Mutating a minibinder against a YopX protein domain

The surface that the binder covers is built mostly from loops, where exposed aromatic rings lie among acidic side chains. It belongs to a YopX protein domain-containing protein from Maenadvirus, and the sequence used may be just one domain of that protein. All structures and binding outcomes described here come from computation, not measurement.

Target sequence: MNFTEMTKKLFAGELVRRVDWKVDYHLELGQGGAVVDEDDFPYTFNKYDYEADWELYQPAVDDNEAGTLLSYITLDGDKKFCRVVSNDDSNCYIIVDVTDWSVYSQHVEKKDLDTFLGAYNLKREKKTEDK

Starting binder, 72 residues: SLRMLDLAQLSESERQVIEQGTRELIKENNGGVTMMQVRDLADKLLPEMGFAVVRGSRRQFKKLAQQIIKEQ

This is the structural model for those sequences.
């Protein structure tokens, strides 16, 4: 769709992106009707945006990761654990340290979970640790 | 250990890595850097620096990068 068609979708509350952007970068309406990106950071249209091809952004949702147990190794060599928690009203996970219930990470996009785990050397423990 | 990017606690050496990466991005694009390009830079640098690649860290990164872009 062109820019004019895109703005109608965006201001109707839909997620939009340029076809040439990386997979997960997209725009939405923020508070007060401001145009923001996926990190709620202000976005200003540039001259190339007016001539770009736009599409609806369809987030990749992996709902089966909620409740996943993760582990990491501290600098002292201790193994510690976090849990993936889904936010019902957002397309993200919250990572919570199970030792003290502190927030390890407040906002991990669902599609970015694998990249996040790799970047922080977090390991998935098996989902079936019910023994 | 995983840590979030916090500009108030960022060391000078860590700050210089982000600033240098942003200045290289500005040079490559003749000053026409977009937030999509900043996001792409953040996705590369944050894990190399030992930071969590999460919304909070990306916001802090974008804030610093935008300051540098405005100074150019």
């Amino acid at each position: 769709m062109n820019f004019t068609e895109m703005t109608k979708k965006l201001f109707a509350g839909e997620l939009v992106r340029r076809v040439d952007w990386k997979v997960d970068y997209h725009l939405e309406l923020g508070q007060g009707g401001a145009v923001v990106d996926e990190d709620d950071f202000p976005y200003t249209f540039n001259k190339y945006d007016y001539e770009a091809d736009w599409e609806l952004y369809q987030p990749a949702v992996d709902d089966n990761e909620a409740g996943t147990l993760l582990s990491y190794i501290t600098l002292d060599g201790d193994k510690k654990f976090c849990r993936v928690v889904s936010n019902d009203d957002s397309n993200c996970y919250i990572i919570v340290d199970v030792t003290d219930w502190s927030v390890y990470s407040q906002h991990v996009e669902k599609k970015d979970l694998d990249t996040f785990l790799g970047a922080y050397n977090l390991k998935r423990e098996k989902k079936t640790e019910d023994k | 250990s995983l840590r979030m990017l916090d500009l108030a606690q960022l060391s000078e050496s860590e700050r210089q890595v982000i600033e240098q990466g942003t200045r290289e991005l500005i040079k490559e694009n003749n000053g026409g850097v977009t937030m999509m390009q900043v996001r792409d830079l953040a996705d590369k640098l944050l894990p190399e620096m030992g930071f969590a690649v999460v919304r909070g860290s990306r916001r802090q990164f974008k804030k610093l990068a935008q300051q540098i872009i405005k100074e150019q």

The binder's second helix lies against the target's Trp21, Asp24, Tyr25, Glu38 and Phe41, while its third meets Asp37, Asp39 and Phe41. Each mutant is made from the baseline, the best design so far, and compared with it. Mutations and numbered positions always refer to the binder, and three-letter names refer to the target unless marked as the binder's.

The first mutant combines R39K, A52I, R55K and R58K. The binder's Arg39 forms salt bridges with Asp24 and Glu38 and rests on Tyr25, its Arg55 and Arg58 meet Asp39, and position 52 has no stable partner. Predicted binding is far weaker. No reliable pose emerges, so keeping the positive charges is apparently not enough.

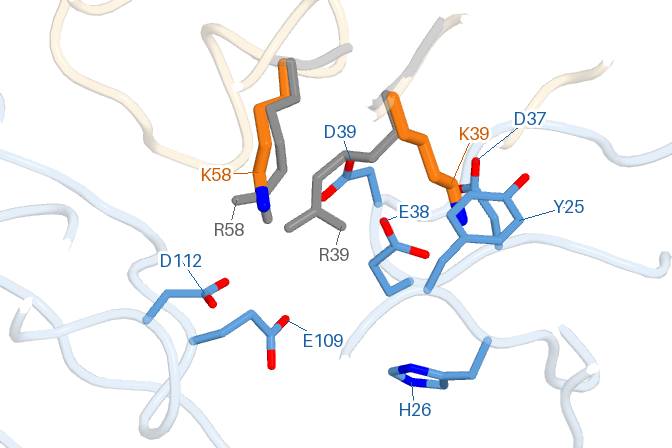
R39K and R58K on the baseline pose near the target's Tyr25, Glu38 and Asp39, with old side chains gray, new ones orange and target residues blue. Throughout, dashed lines are the polar contacts of just the one model drawn; the text goes by what most predictions agree on, which may be fewer bonds.

Next come L2K, R39H, D40K and Q66K. They replace the same bridging arginine, a glutamine lying on Phe41, and two residues without lasting contacts. This mutant is much less likely to bind, by the model, and has no dependable pose to show why.

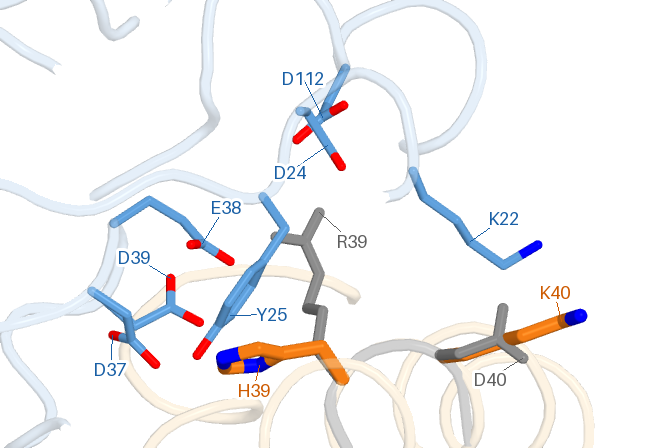
R39H and D40K on the baseline pose, beside the target's Asp24, Tyr25 and Glu38.

M36E, D43K and R55K alter a methionine packed against Trp21 and Tyr25, an unengaged aspartate, and an arginine on Asp39. The set is predicted to be harmless, though no real help. In a shifted pose, the glutamate keeps both aromatic contacts, and the lysines at 43 and 55 pair with the target's Asp24 and Asp40, respectively. These gains may be offset by the glutamate's closeness to the like-charged Asp20 and by position 39 losing its bridge to Asp24.

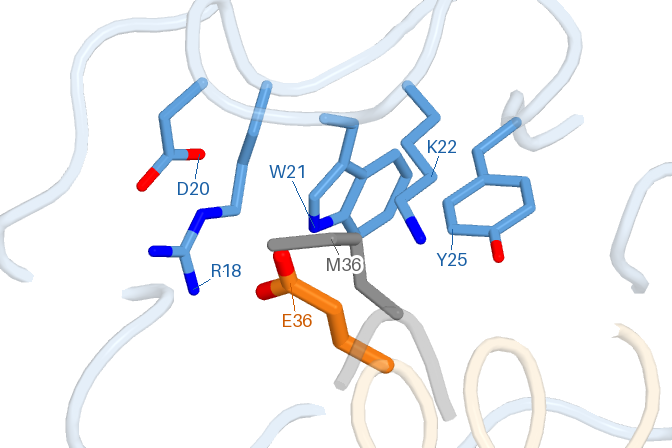
M36E among the target's Asp20, Trp21 and Tyr25.

M36W, F51M and R55N again change the residues on Trp21 and Asp39, along with a loop phenylalanine that has no steady contact. They are predicted to diminish binding sharply. The model cannot place the binder securely, though tryptophan's bulk or the lost charge could contribute.

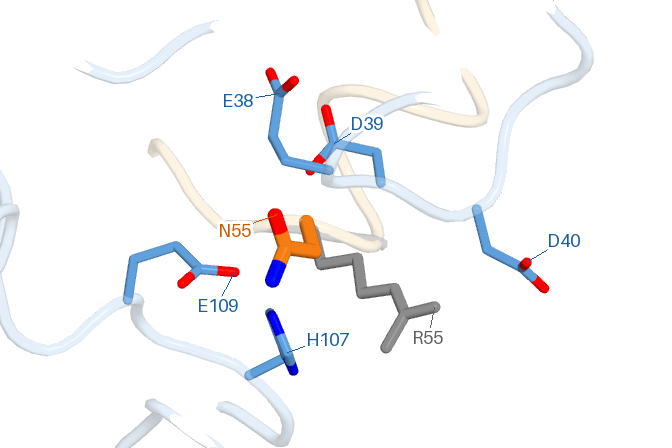
R55N on the baseline pose, near the target's Glu38, Asp39 and Asp40.

Another mutant carries M36R, P47K, F51Y and K62R. Besides the methionine and two unengaged positions, it changes a lysine that bridges Asp37 and Asp39 and lies on Phe41. Predicted binding is much weaker, and the uncertain pose leaves the cause open.

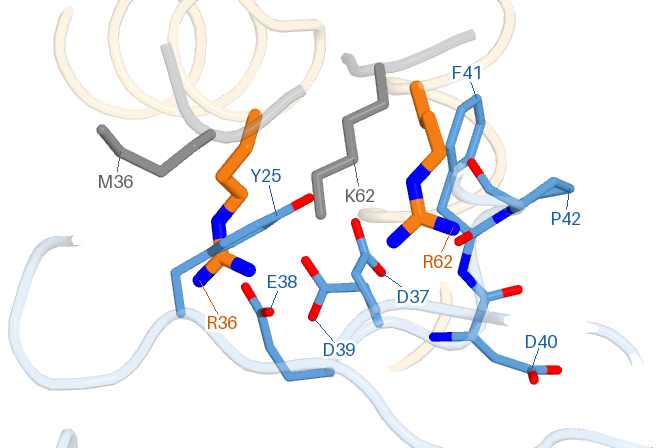
M36R and K62R on the baseline pose, with the target's Tyr25, Asp37, Asp39 and Phe41.

M35T, M36L, R58H and K62E replace both methionines on the aromatic rings, the first of which touches Phe41, and both salt-bridge partners of Asp39. The combination is predicted to be very harmful. No trustworthy pose results; a glutamate at 62 would plausibly be repelled by the aspartates that the lysine pairs with.

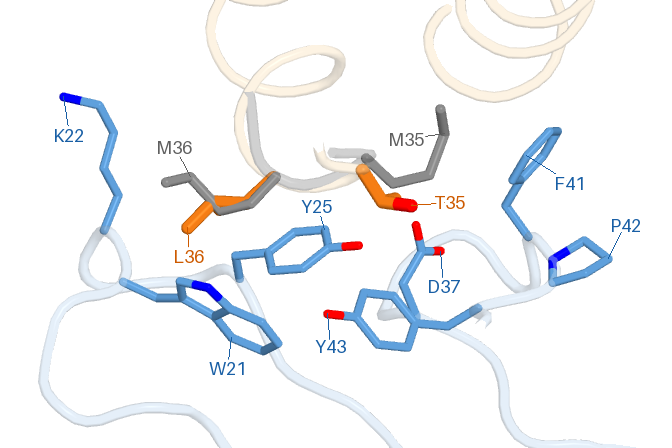
M36L and M35T on the baseline pose, facing the target's Trp21, Tyr25 and Phe41.

With R55Y, R58N and K63D, two arginines on Asp39 and a lysine grazing Phe41 are exchanged. By the model, the mutant is far less likely to bind. Its placement is unresolved, but removing three positive charges and adding a negative one probably suits this acidic loop poorly.

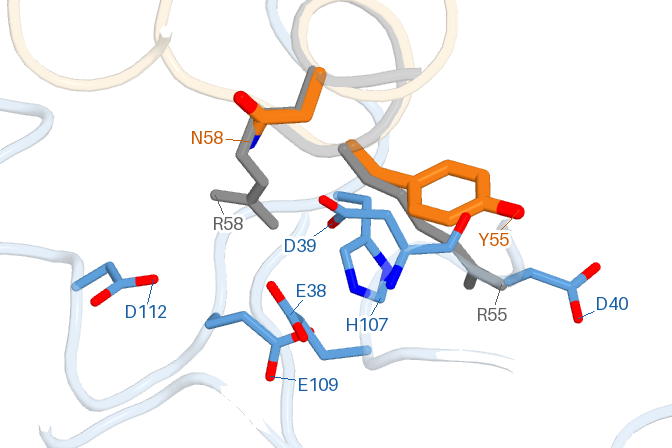
R55Y and R58N on the baseline pose, near the target's Glu38 and Asp39.

R3L, R55E and R59Q each remove an arginine: one without a partner, one on Asp39, and one brushing Asp39, Asp40 and Phe41. Predicted binding falls steeply and no clear pose remains, again perhaps through loss of charge complementarity.

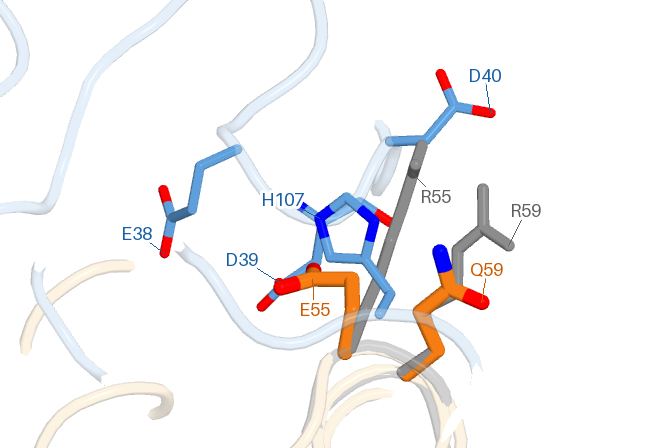
R55E and R59Q on the baseline pose, beside the target's Asp39 and Asp40.

D40W, F51V and R55H change two positions lacking stable contacts and the arginine resting on Asp39. They are predicted to diminish binding greatly. Without a reliable pose, the effect of the mostly neutral histidine cannot be separated from the others.

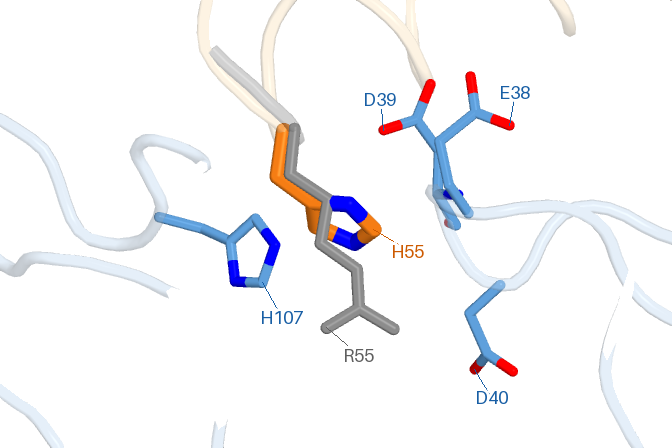
R55H on the baseline pose, near the target's Asp39 and His107.

R39L, D40E and F51M pair those two unengaged positions with the arginine that bridges Asp24 and Glu38. Predicted binding is weaker. The pose is uncertain, although leucine can offer no polar bond to these acids.

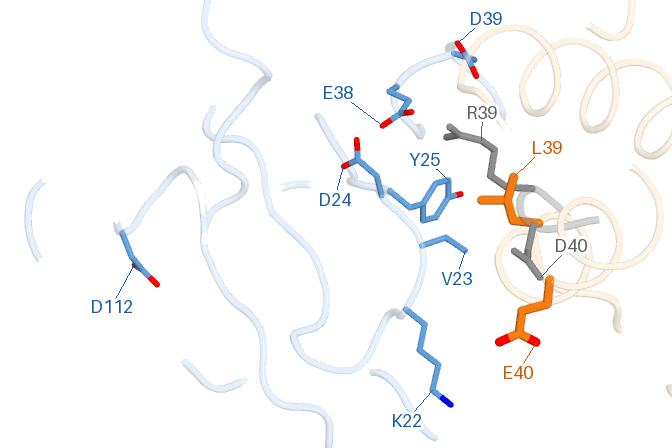
R39L and D40E beside the target's Asp24, Tyr25 and Glu38.

G32D, M36E, R39H and D43K alter that arginine, the methionine on Trp21 and Tyr25, and two residues without steady partners. This mutant is predicted to boost binding greatly and becomes the baseline. The histidine packs against Tyr25 and Glu38 and hydrogen-bonds to Asp39, while the glutamate covers Trp21, Val23 and Tyr25. Positions 32 and 43 touch the target only lightly, but positions 35 and 40 gain contact with Tyr43 and Val23, respectively. The helix probably seats more closely, and since three of these mutations have appeared before without benefit, none can be credited alone.

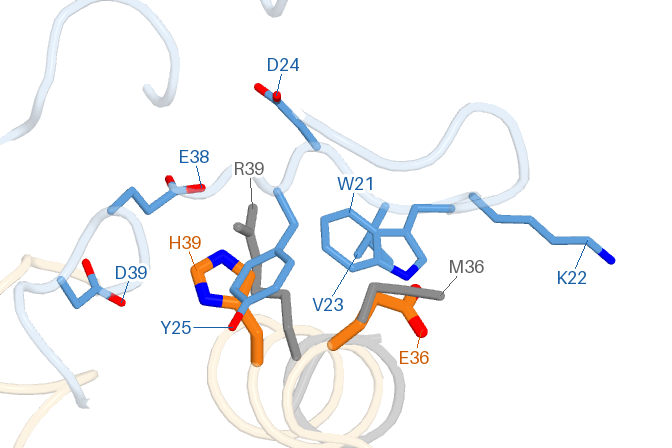
R39H and M36E with the target's Trp21, Val23, Tyr25, Glu38 and Asp39.

In this baseline, K43A, V54I, R58P and R59E replace a lysine grazing Asp24, a valine on His107, an arginine bridging Asp39 and Asp112, and another on Asp39. They are predicted to be severely harmful. No firm pose is found; proline may distort the third helix, and glutamate would face an acidic loop.

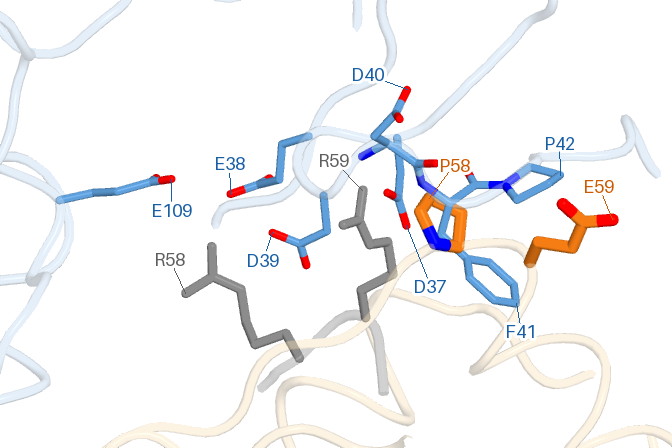
R58P and R59E on the baseline pose, near the target's Asp39, Asp40 and Phe41.

T34G, M35Q, R55K and K63E follow. The old residues at 34 and 63 skim Asn46 and Phe41, respectively, the methionine lies on Phe41 and Tyr43, and the arginine touches Asp39 and bonds to the Glu38 backbone. Predicted binding is stronger, and all four are carried forward. As the pose shifts, the glutamine keeps Tyr43 and hydrogen-bonds to the backbone of Pro42 and Thr44, while the lysine stays on Asp39. Position 32 now packs against Tyr48, and position 36 bonds to Trp21. These added contacts may explain the gain.

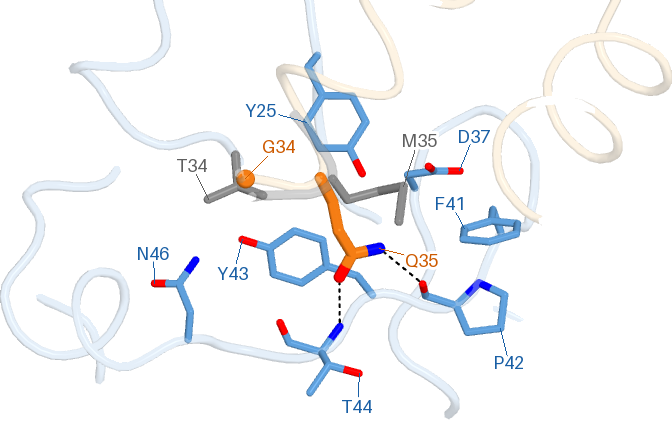
M35Q and T34G near the target's Pro42, Tyr43, Thr44 and Asn46.

D32I, H39F and D40Y replace an aspartate hydrogen-bonded to Tyr48, the histidine bonded to Asp39, and an aspartate against Val23. The mutant is far less likely to bind, by the model. It has no settled pose, but neither isoleucine nor phenylalanine could keep those hydrogen bonds.

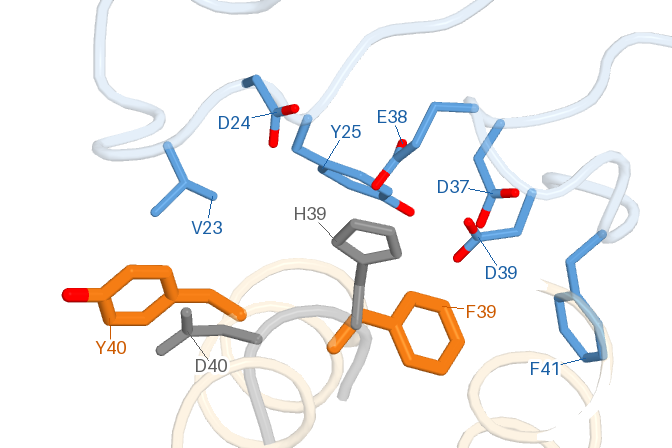
H39F and D40Y beside the target's Val23, Tyr25 and Asp39.

H39F, D40N, E63Q and Q66D revisit the residues on Asp39 and Val23, with two that touch Phe41, position 63 only faintly. Predicted binding is much weaker, again without a credible pose. A ring alone may not be enough at position 39.

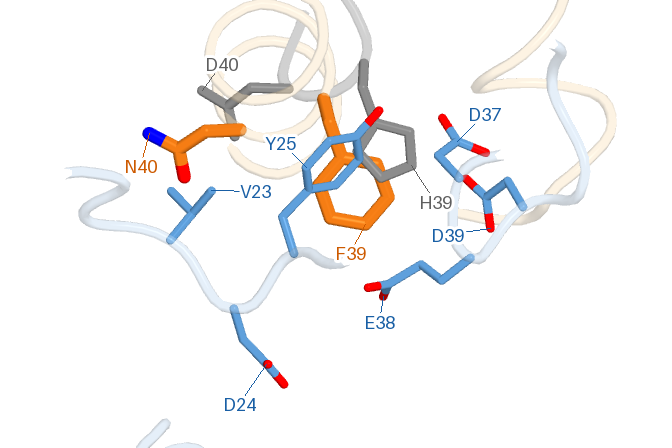
H39F and D40N near the target's Val23, Tyr25 and Glu38.

D32V, H39N, K62R and E63F change the partner of Tyr48, the histidine on Tyr25 and Glu38, the lysine bridging Asp37 and Asp39, and the glutamate skimming Phe41. They are predicted to diminish binding substantially. The arginine preserves both bridges, and the asparagine bonds to Asp39 but no longer packs on Glu38. The valine loses Tyr48, the hydrogen bonds to Thr44 and Trp21 disappear, and position 66 leaves Phe41. New salt bridges from positions 43 and 55 apparently cannot compensate.

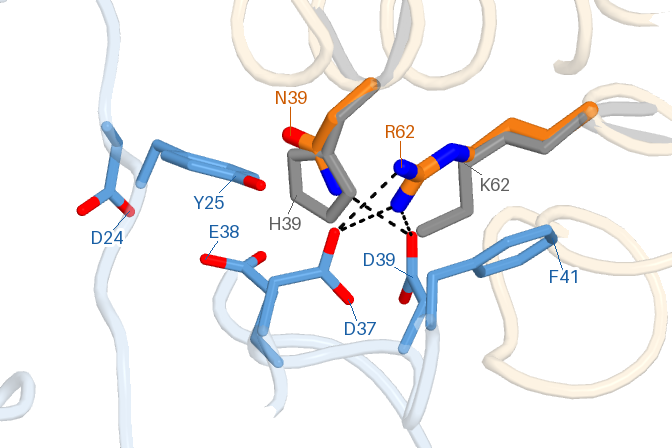
K62R and H39N with the target's Tyr25, Asp37, Asp39 and Phe41, the old binder laid onto the new pose.

K43N, R59H and E63N replace light contacts with Asp24 and Phe41 at positions 43 and 63, and an arginine that packs on Asp39 and bonds to its backbone. The set is predicted to be helpful and becomes the baseline. In a shifted pose, the histidine keeps the backbone bond and packs on Phe41, while the asparagines contribute little contact. Pairing of the two rings is a possible reason, though no mutant isolates it.

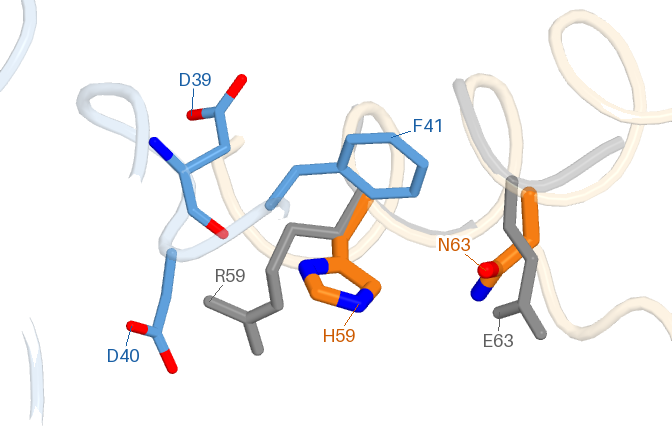
R59H and E63N near the target's Asp39, Asp40 and Phe41, the old binder laid onto the new pose.

D40N, P47G, F51A and K62R alter the aspartate on Val23, a proline on Ala119, the unengaged phenylalanine and the bridging lysine. Predicted binding is far weaker. The asparagine and arginine keep their predecessors' contacts, and the alanine backbone bonds to Tyr120, but the Ala119 contact is lost, as are Tyr48 and the hydrogen bond to Trp21. The smaller residues may loosen the binder's fold, although the contacts do not establish this.

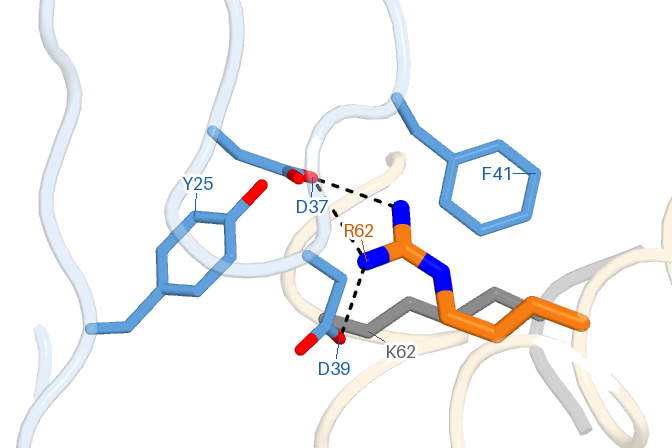
K62R beside the target's Asp37, Asp39 and Phe41.

The best design overall is therefore the one completed by K43N, R59H and E63N, which also carries G32D, T34G, M35Q, M36E, R39H and R55K. Its interface is modelled with confidence, and its predicted binding is far stronger than that of the starting binder.

Final sequence: SLRMLDLAQLSESERQVIEQGTRELIKENNGDVGQEQVHDLANKLLPEMGFAVVKGSRHQFKNLAQQIIKEQ

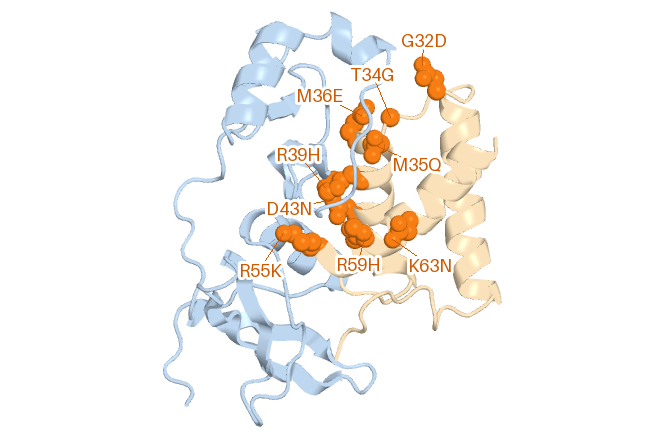
The final complex, with the target pale blue, the binder pale orange and side chains that differ from the start as orange spheres.

The predictions favor a binder that meets the aromatic part of this surface with side chains able both to pack and to hydrogen-bond: aspartate at 32 for Tyr48, glutamine at 35 for Tyr43 and the adjacent backbone, glutamate at 36 for Trp21, and histidine at 39 for Tyr25, Glu38 and Asp39. The acidic part favors positive charge on the third helix, with the binder's Lys55, Arg58 and Lys62 gathered around Asp39 and reaching Glu109, Asp112 and Asp37, respectively. The binder's His59 and Gln66 cover Phe41.

The predictions disfavor acidic residues at 55, 59 and 62, nonpolar ones at 32 and 39, and even arginine at 62. Every mutant that replaces the binder's Asp40, Pro47, Phe51 or Arg58 also has weaker predicted binding. Because mutations always come in groups, these preferences describe combinations more securely than single residues.